The target was L-lysine 6-dehydrogenase from the Terrabacteria group, possibly a single domain of it: MTEGERTMKVLVLGAGLMGKEAARDLVQSQDVEAVTLADVDLAKAEQTVRQLHSKKLAAVRVDAGDPQQLAAAMQGHDVVVNALFYRFNETVAKTAIETGVHSVDLGGHIGHITDRVLELHEQAQAAGVTIIPTLASHPE

The starting design was a minibinder of 66 residues: QRRVNAEAAERLREALRRLAEGGEEPPDLTPLERIFLKPLLTAYRRLRRPDETVDEFLERVRRARQ

Predicted starting complex, target first:
């Protein structure tokens, strides 16, 4: 029996401006029980944890250029919010599919990366994973 | 079918427009959709330029290389 029904654990990748603001709102959400804020610069993520004073929030060091670190960070989370540079969007989406974690990208994007993320759609459906690439539409 | 992610994205864009303009959250959002919506709304409110609409903001973010 699950108390608190459908609360989620969220991994936020990137402790820059967008990731910090995402963490601030997520720790206040009743749908969210835990937020992990990740950055290759651990001190940056720790600064946000200190500023927000939330029992839901923890910092970790993750090098998103290392697929094994990325996958390990996603384990145990339900959702990843990707606030990293657009060049990581494909790697994050692939890793989220492989680990069974839903994902959304917050960063800007160039067409060829969006094309590669859209090609992952079939794999996402097979894994039961939702991927929301950058919300700006591409007329294709 | 391959439009499923595009439809989910458009539903979230519409929700974002409504909230940015002071409207109510659509009542049929799932918990997952609300979790996606919150970071996007926060990003829009903090990073938008004066008078920038949601659509203009998302287009600017799409074009940026950050």

The site on the target had three parts. A helix presented nonpolar Met18 and Leu26 alongside charged Glu21, Arg24 and Asp25. Strands supplied a largely hydrophobic surface, including Met8, Val79, Val104 and Ile132. Loops added Asp31, Phe85, Leu106 and the stretch from Pro133 to Pro139. All structures and binding outcomes here were predicted by computation, and none was measured.

## Variant 1: L40M

With L40M in binder helix 2, binding was likely to be comparable to that of the starting design, the first baseline. Leucine had touched target Leu106 and Leu135, whereas methionine kept only Leu106. Binder Arg65 meanwhile reached target Phe85, perhaps offsetting the loss. The change was not kept.

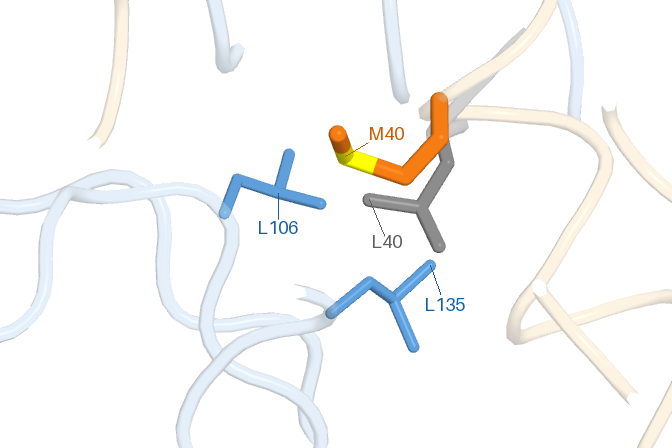
L40M near target Leu106 and Leu135, with the old side chain gray, the new one orange and target residues blue. The close-ups each come from a single predicted structure, whose polar contacts are dashed; the text follows the consensus of the predictions, so the two can differ.

## Variant 2: I35N and R46Y

For I35N with R46Y, the predicted outcome was a loss of affinity. In binder helix 2, Ile35 had nestled among target Met8, Leu26, Asp31 and Val32, while Arg46 formed a salt bridge with target Glu21. The variant could not be placed reliably and was dropped. Losing hydrophobic packing, the charge pair or both could have been responsible.

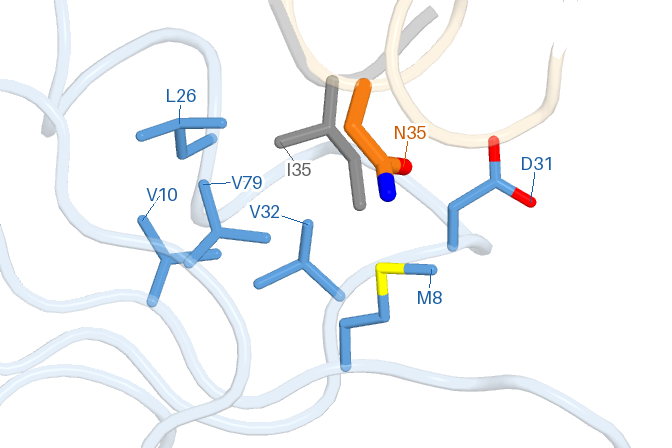
I35N laid onto the earlier pose, near target Met8, Leu26, Asp31 and Val32.

## Variant 3: R63K

The R63K variant probably bound about as strongly as the baseline. Neither side chain made a lasting target contact from this position in binder helix 3, and the positive charge was conserved. The baseline stood.

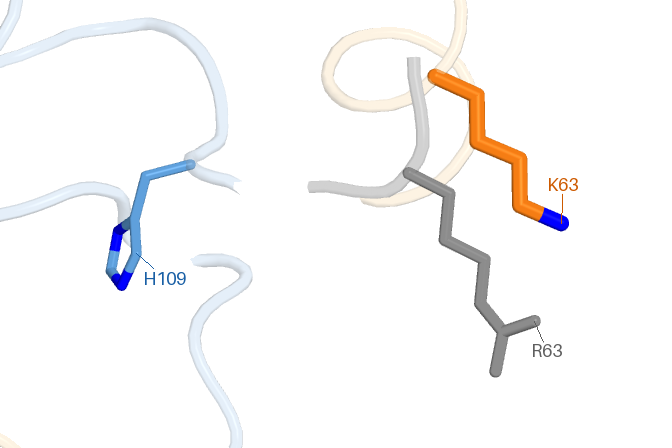
R63K with target His109.

## Variant 4: N5G and K38R

N5G with K38R against the baseline: the predicted advantage went to the variant. In binder helix 1, Asn5 had grazed target His121 and Ile131, and glycine just brushed Pro133. In helix 2, Arg38 touched target Asp25 more lightly than lysine had. New contacts joined binder Pro39 to target Asp25 and binder Arg62 to target His109, suggesting an indirect benefit that could not be assigned to either change. Both were carried forward.

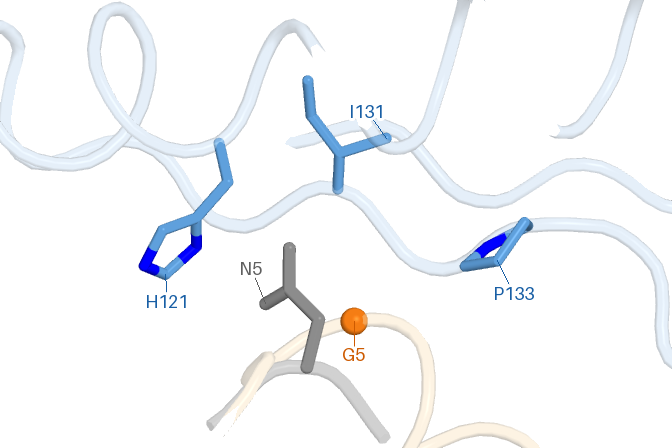
N5G near target His121, Ile131 and Pro133.

## Variant 5: R34P and R65A

With R34P and R65A, binding was likely to be poorer. Binder Arg34 had formed a salt bridge with target Asp31, and Arg65, in a binder loop, had rested on target Phe85. No dependable pose emerged. Either loss might have mattered, as might proline's tendency to disturb a helix, here helix 2. Neither change was kept.

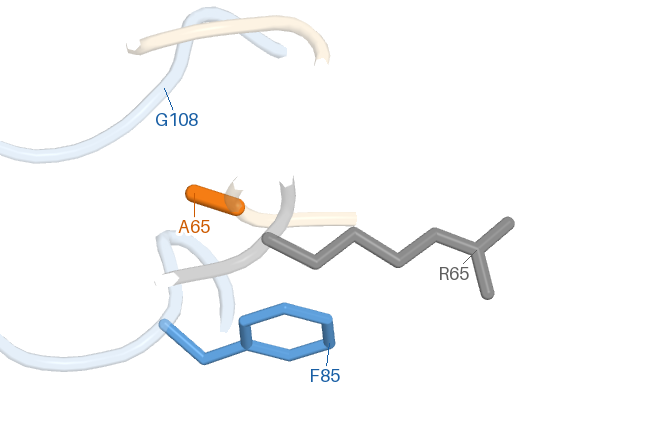
R65A near target Phe85 and Gly108.

## Variant 6: A43L

The prediction for A43L was a loss of affinity. Ala43 in binder helix 2 had fitted against target Met18 and Glu21. The variant's placement was uncertain, but a plausible reading was that this close approach left no room for leucine. Alanine stayed.

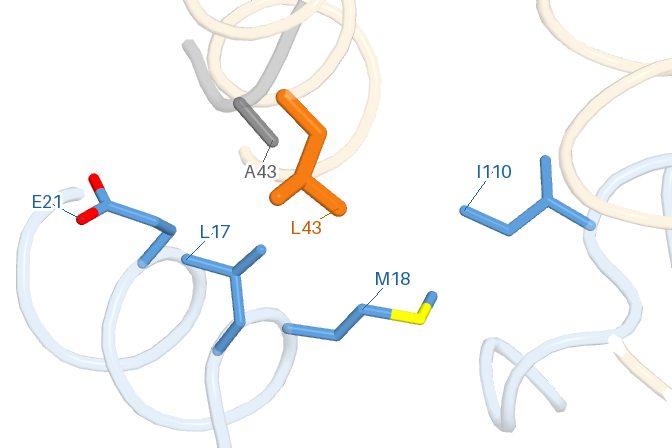
A43L near target Leu17, Met18 and Glu21.

## Variant 7: L40M

The L40M variant, now built on Gly5 and Arg38, probably bound far more strongly than the baseline. Methionine again kept target Leu106 and gave up Leu135, but this time its flexible chain also reached target Met18. Binder Arg13 gained a hydrogen bond to target Ser137, although binder Leu12 left target Leu135. The same change had been neutral earlier, so its value apparently depended on the surrounding sequence. L40M joined the baseline.

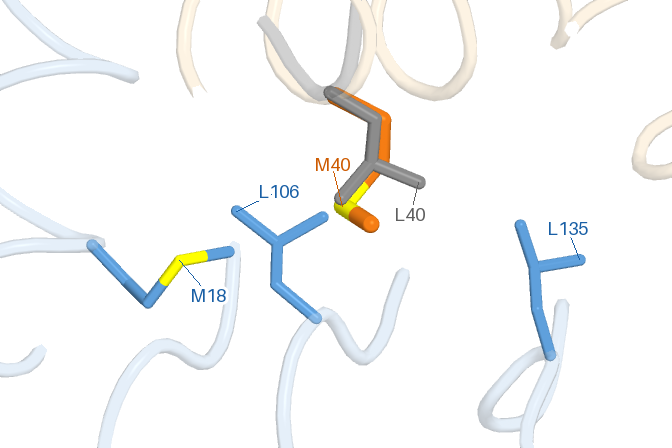
L40M near target Met18, Leu106 and Leu135.

## Variant 8: G5N and R38I

G5N with R38I against the baseline: a predicted tie. Both binder positions had made only glancing contact. In a shifted pose, Asn5 now lay against target His121, and Ile38 against target Asp25 and Leu26. Binder Gln1 gained a backbone hydrogen bond to target Gln125, while binder Arg13 lost its bond to the backbone of target Leu135. Gains and losses seemed to cancel, and the baseline stood.

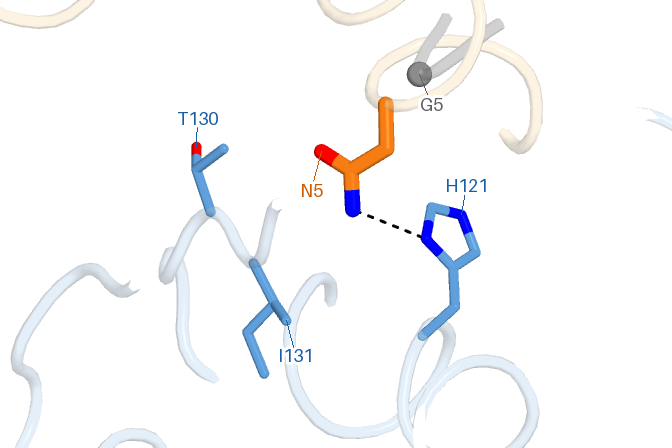
G5N near target His121, Thr130 and Ile131, with the old binder laid onto the new pose.

## Variant 9: R46E

With R46E, binding was likely to be far poorer. Binder Arg46 had paired with target Glu21, despite lying near the positive target Arg24. Glutamate replaced that salt bridge with two neighbouring negative charges, whose repulsion probably contributed to the decline. Binder Arg13 also lost its bond to target Ser137. The change was dropped.

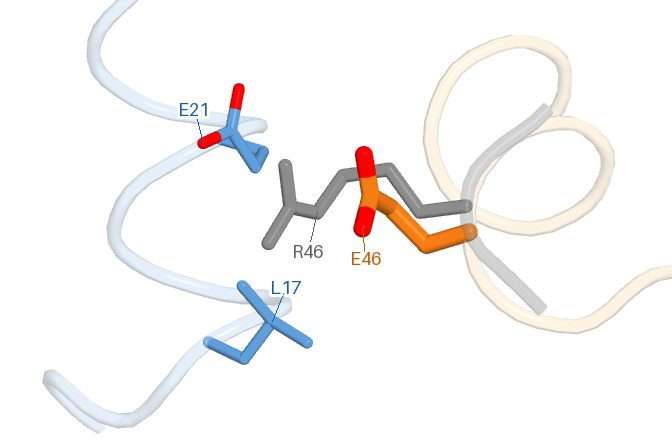
R46E near target Leu17 and Glu21, with the old binder laid onto the new pose.

## Variant 10: L32F

For L32F, the predicted outcome was a large loss of affinity. Leu32 in binder helix 2 had sat among target Val79, His102, Val104, Thr130 and Ile132. With phenylalanine, no trustworthy arrangement was found. The rigid ring, although hydrophobic, may have been too bulky for this patch of the strands. Leucine stayed.

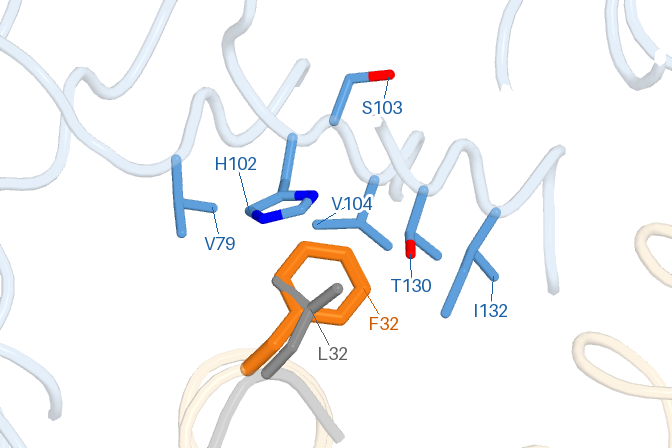
L32F near target Val79, His102, Val104 and Ile132.

## Variant 11: R62Y

The R62Y variant probably bound far less strongly. In binder helix 3, tyrosine retained arginine's contacts with target Gly108 and His109 and even added a hydrogen bond to the His109 backbone. These local contacts did not explain the result. Removing the positive charge may have mattered, or losing the bond from binder Arg13 to target Ser137. Arginine stayed.

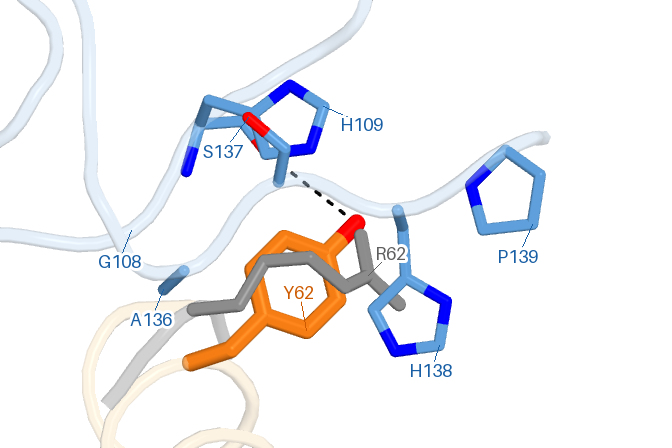
R62Y near target Gly108, His109 and Ser137.

## Variant 12: F36A

F36A against the baseline: predicted binding favored the variant. Phe36 in binder helix 2 had touched target Val104, Leu106, Ile132 and Leu135, and alanine kept only Val104 and Ile132. Some contacts elsewhere also lapsed, but binder Leu12 and Met40 both reached target Leu135, and binder Pro31 met target Met8. Removing the ring perhaps let its neighbours settle more favorably. F36A was carried forward.

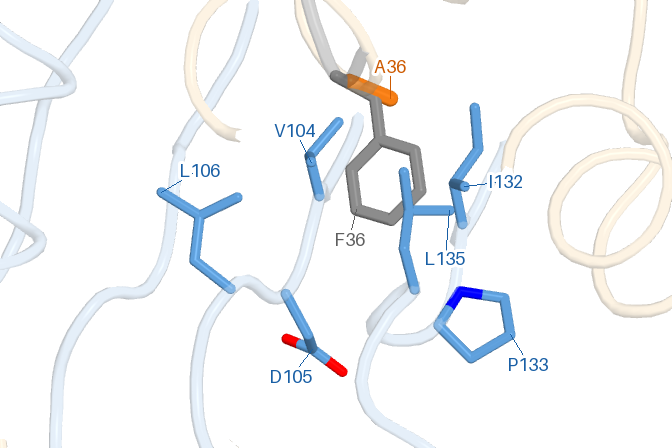
F36A near target Val104, Leu106, Ile132 and Leu135.

## Variant 13: R46P

With R46P, binding was expected to be far poorer. Proline gave up the salt bridge to target Glu21 and made no persistent contact of its own. The pose moved, and binder Ala36 parted from target Ile132. Lacking a backbone amide hydrogen, proline may also have distorted binder helix 2. It was not kept.

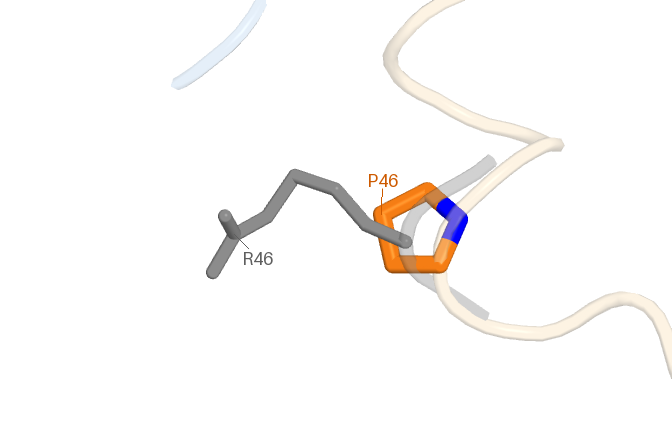
R46P, with the old binder laid onto the new pose.

## Variant 14: L12V

The prediction for L12V was a loss of affinity. From binder helix 1, valine still touched target Leu135, as leucine had. Some packing was gained elsewhere, but binder Arg13 lost target Ser137 and binder Pro31 lost target Asp31. Valine, shorter and less suited to helices, may have altered how helix 1 sat. Leucine stayed.

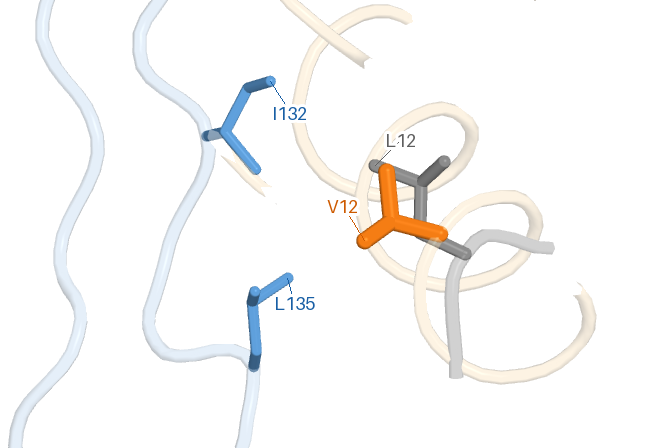
L12V near target Ile132 and Leu135.

## Variant 15: A36M and T42I

The variant with A36M and T42I probably bound far less strongly. In binder helix 2, Met36 left target Val104 and extended to His102, Ser103 and Thr130. Ile42 touched target Glu21, Ala22 and Asp25 but lacked threonine's hydrogen bond to Asp25. The pose shifted, separating binder Leu12 and Arg13 from target Leu135. Renewed bulk, the missing hydroxyl or both could have contributed, and neither change was kept.

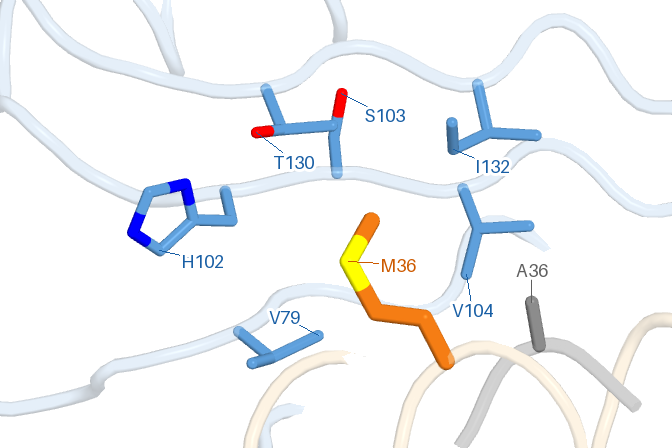
A36M near target His102, Ser103, Thr130 and Ile132.

## Variant 16: P31F and R46D

P31F with R46D against the baseline: a large predicted advantage to the baseline. In binder helix 2, Phe31 kept proline's contacts with target Met8 and Asp31 and added Val32 and Val79. Binder Asp46 formed a salt bridge with target Arg24, but faced a like charge at target Glu21, arginine's former partner. That echoed R46E, although P31F could have shared the responsibility. Both were dropped.

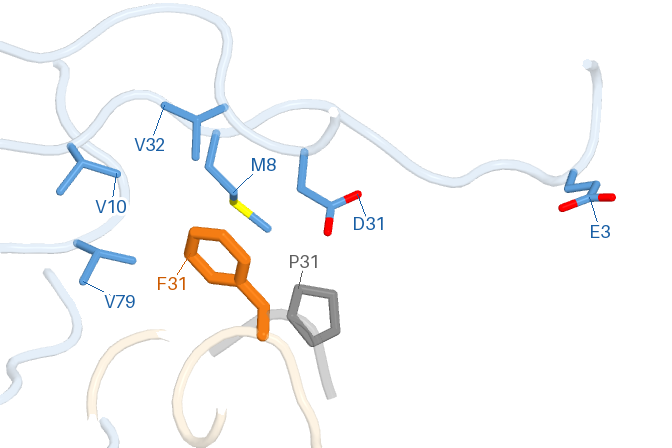
P31F near target Met8, Asp31, Val32 and Val79.

## Variant 17: T42I and R46I

With T42I and R46I, binding was likely to be far poorer. In a shifted pose, binder Ile42 lay against target Glu21 and Asp25, and binder Ile46 against target Leu17 and Met18. The hydrogen bond to Asp25 and the salt bridge to Glu21 were both gone. Nonpolar contact apparently could not replace them, though the two effects were not separated. The baseline stood.

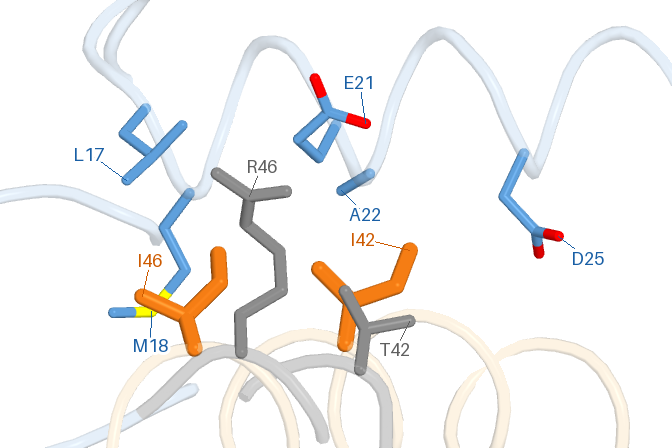
R46I and T42I near target Leu17, Met18, Glu21 and Asp25, with the old binder laid onto the new pose.

## The resulting design

The best design was variant 12, which carried N5G, F36A, K38R and L40M. It was predicted to bind far better than the start, and its interface was modelled with confidence.

Its sequence was: QRRVGAEAAERLREALRRLAEGGEEPPDLTPLERIALRPMLTAYRRLRRPDETVDEFLERVRRARQ

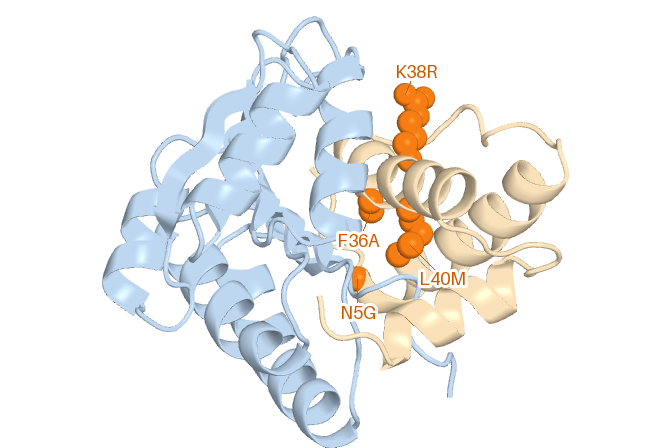
The whole final complex, with the target pale blue, the binder pale orange and side chains that differ from the start as orange spheres.

## What this target wanted from a binder

The predictions favored an interface carried by binder helix 2, with nonpolar side chains matched to the available space. Binder Leu32, Ile35 and a small Ala36 covered the target's strands, while Pro39 and Ala43 lay against its helix. In a suitable background, flexible Met40 spanned target Met18, Leu106 and Leu135.

The favored designs also gave the target's acids polar partners: binder Arg46 for Glu21, Thr42 for Asp25 and Arg34 for Asp31. The evidence was strongest for Arg46, since the other two were changed only in combinations. On the flanks, binder Leu12 and Arg13 held the target loop at Leu135 and Ser137, and arginine was preferred to tyrosine at binder position 62.

The predictions argued against extra bulk at binder positions 32, 36 and 43, against shortening Leu12, and against an acid or proline at position 46. Added contacts alone did not ensure better predicted binding, particularly when existing hydrogen bonds or salt bridges were lost along the way.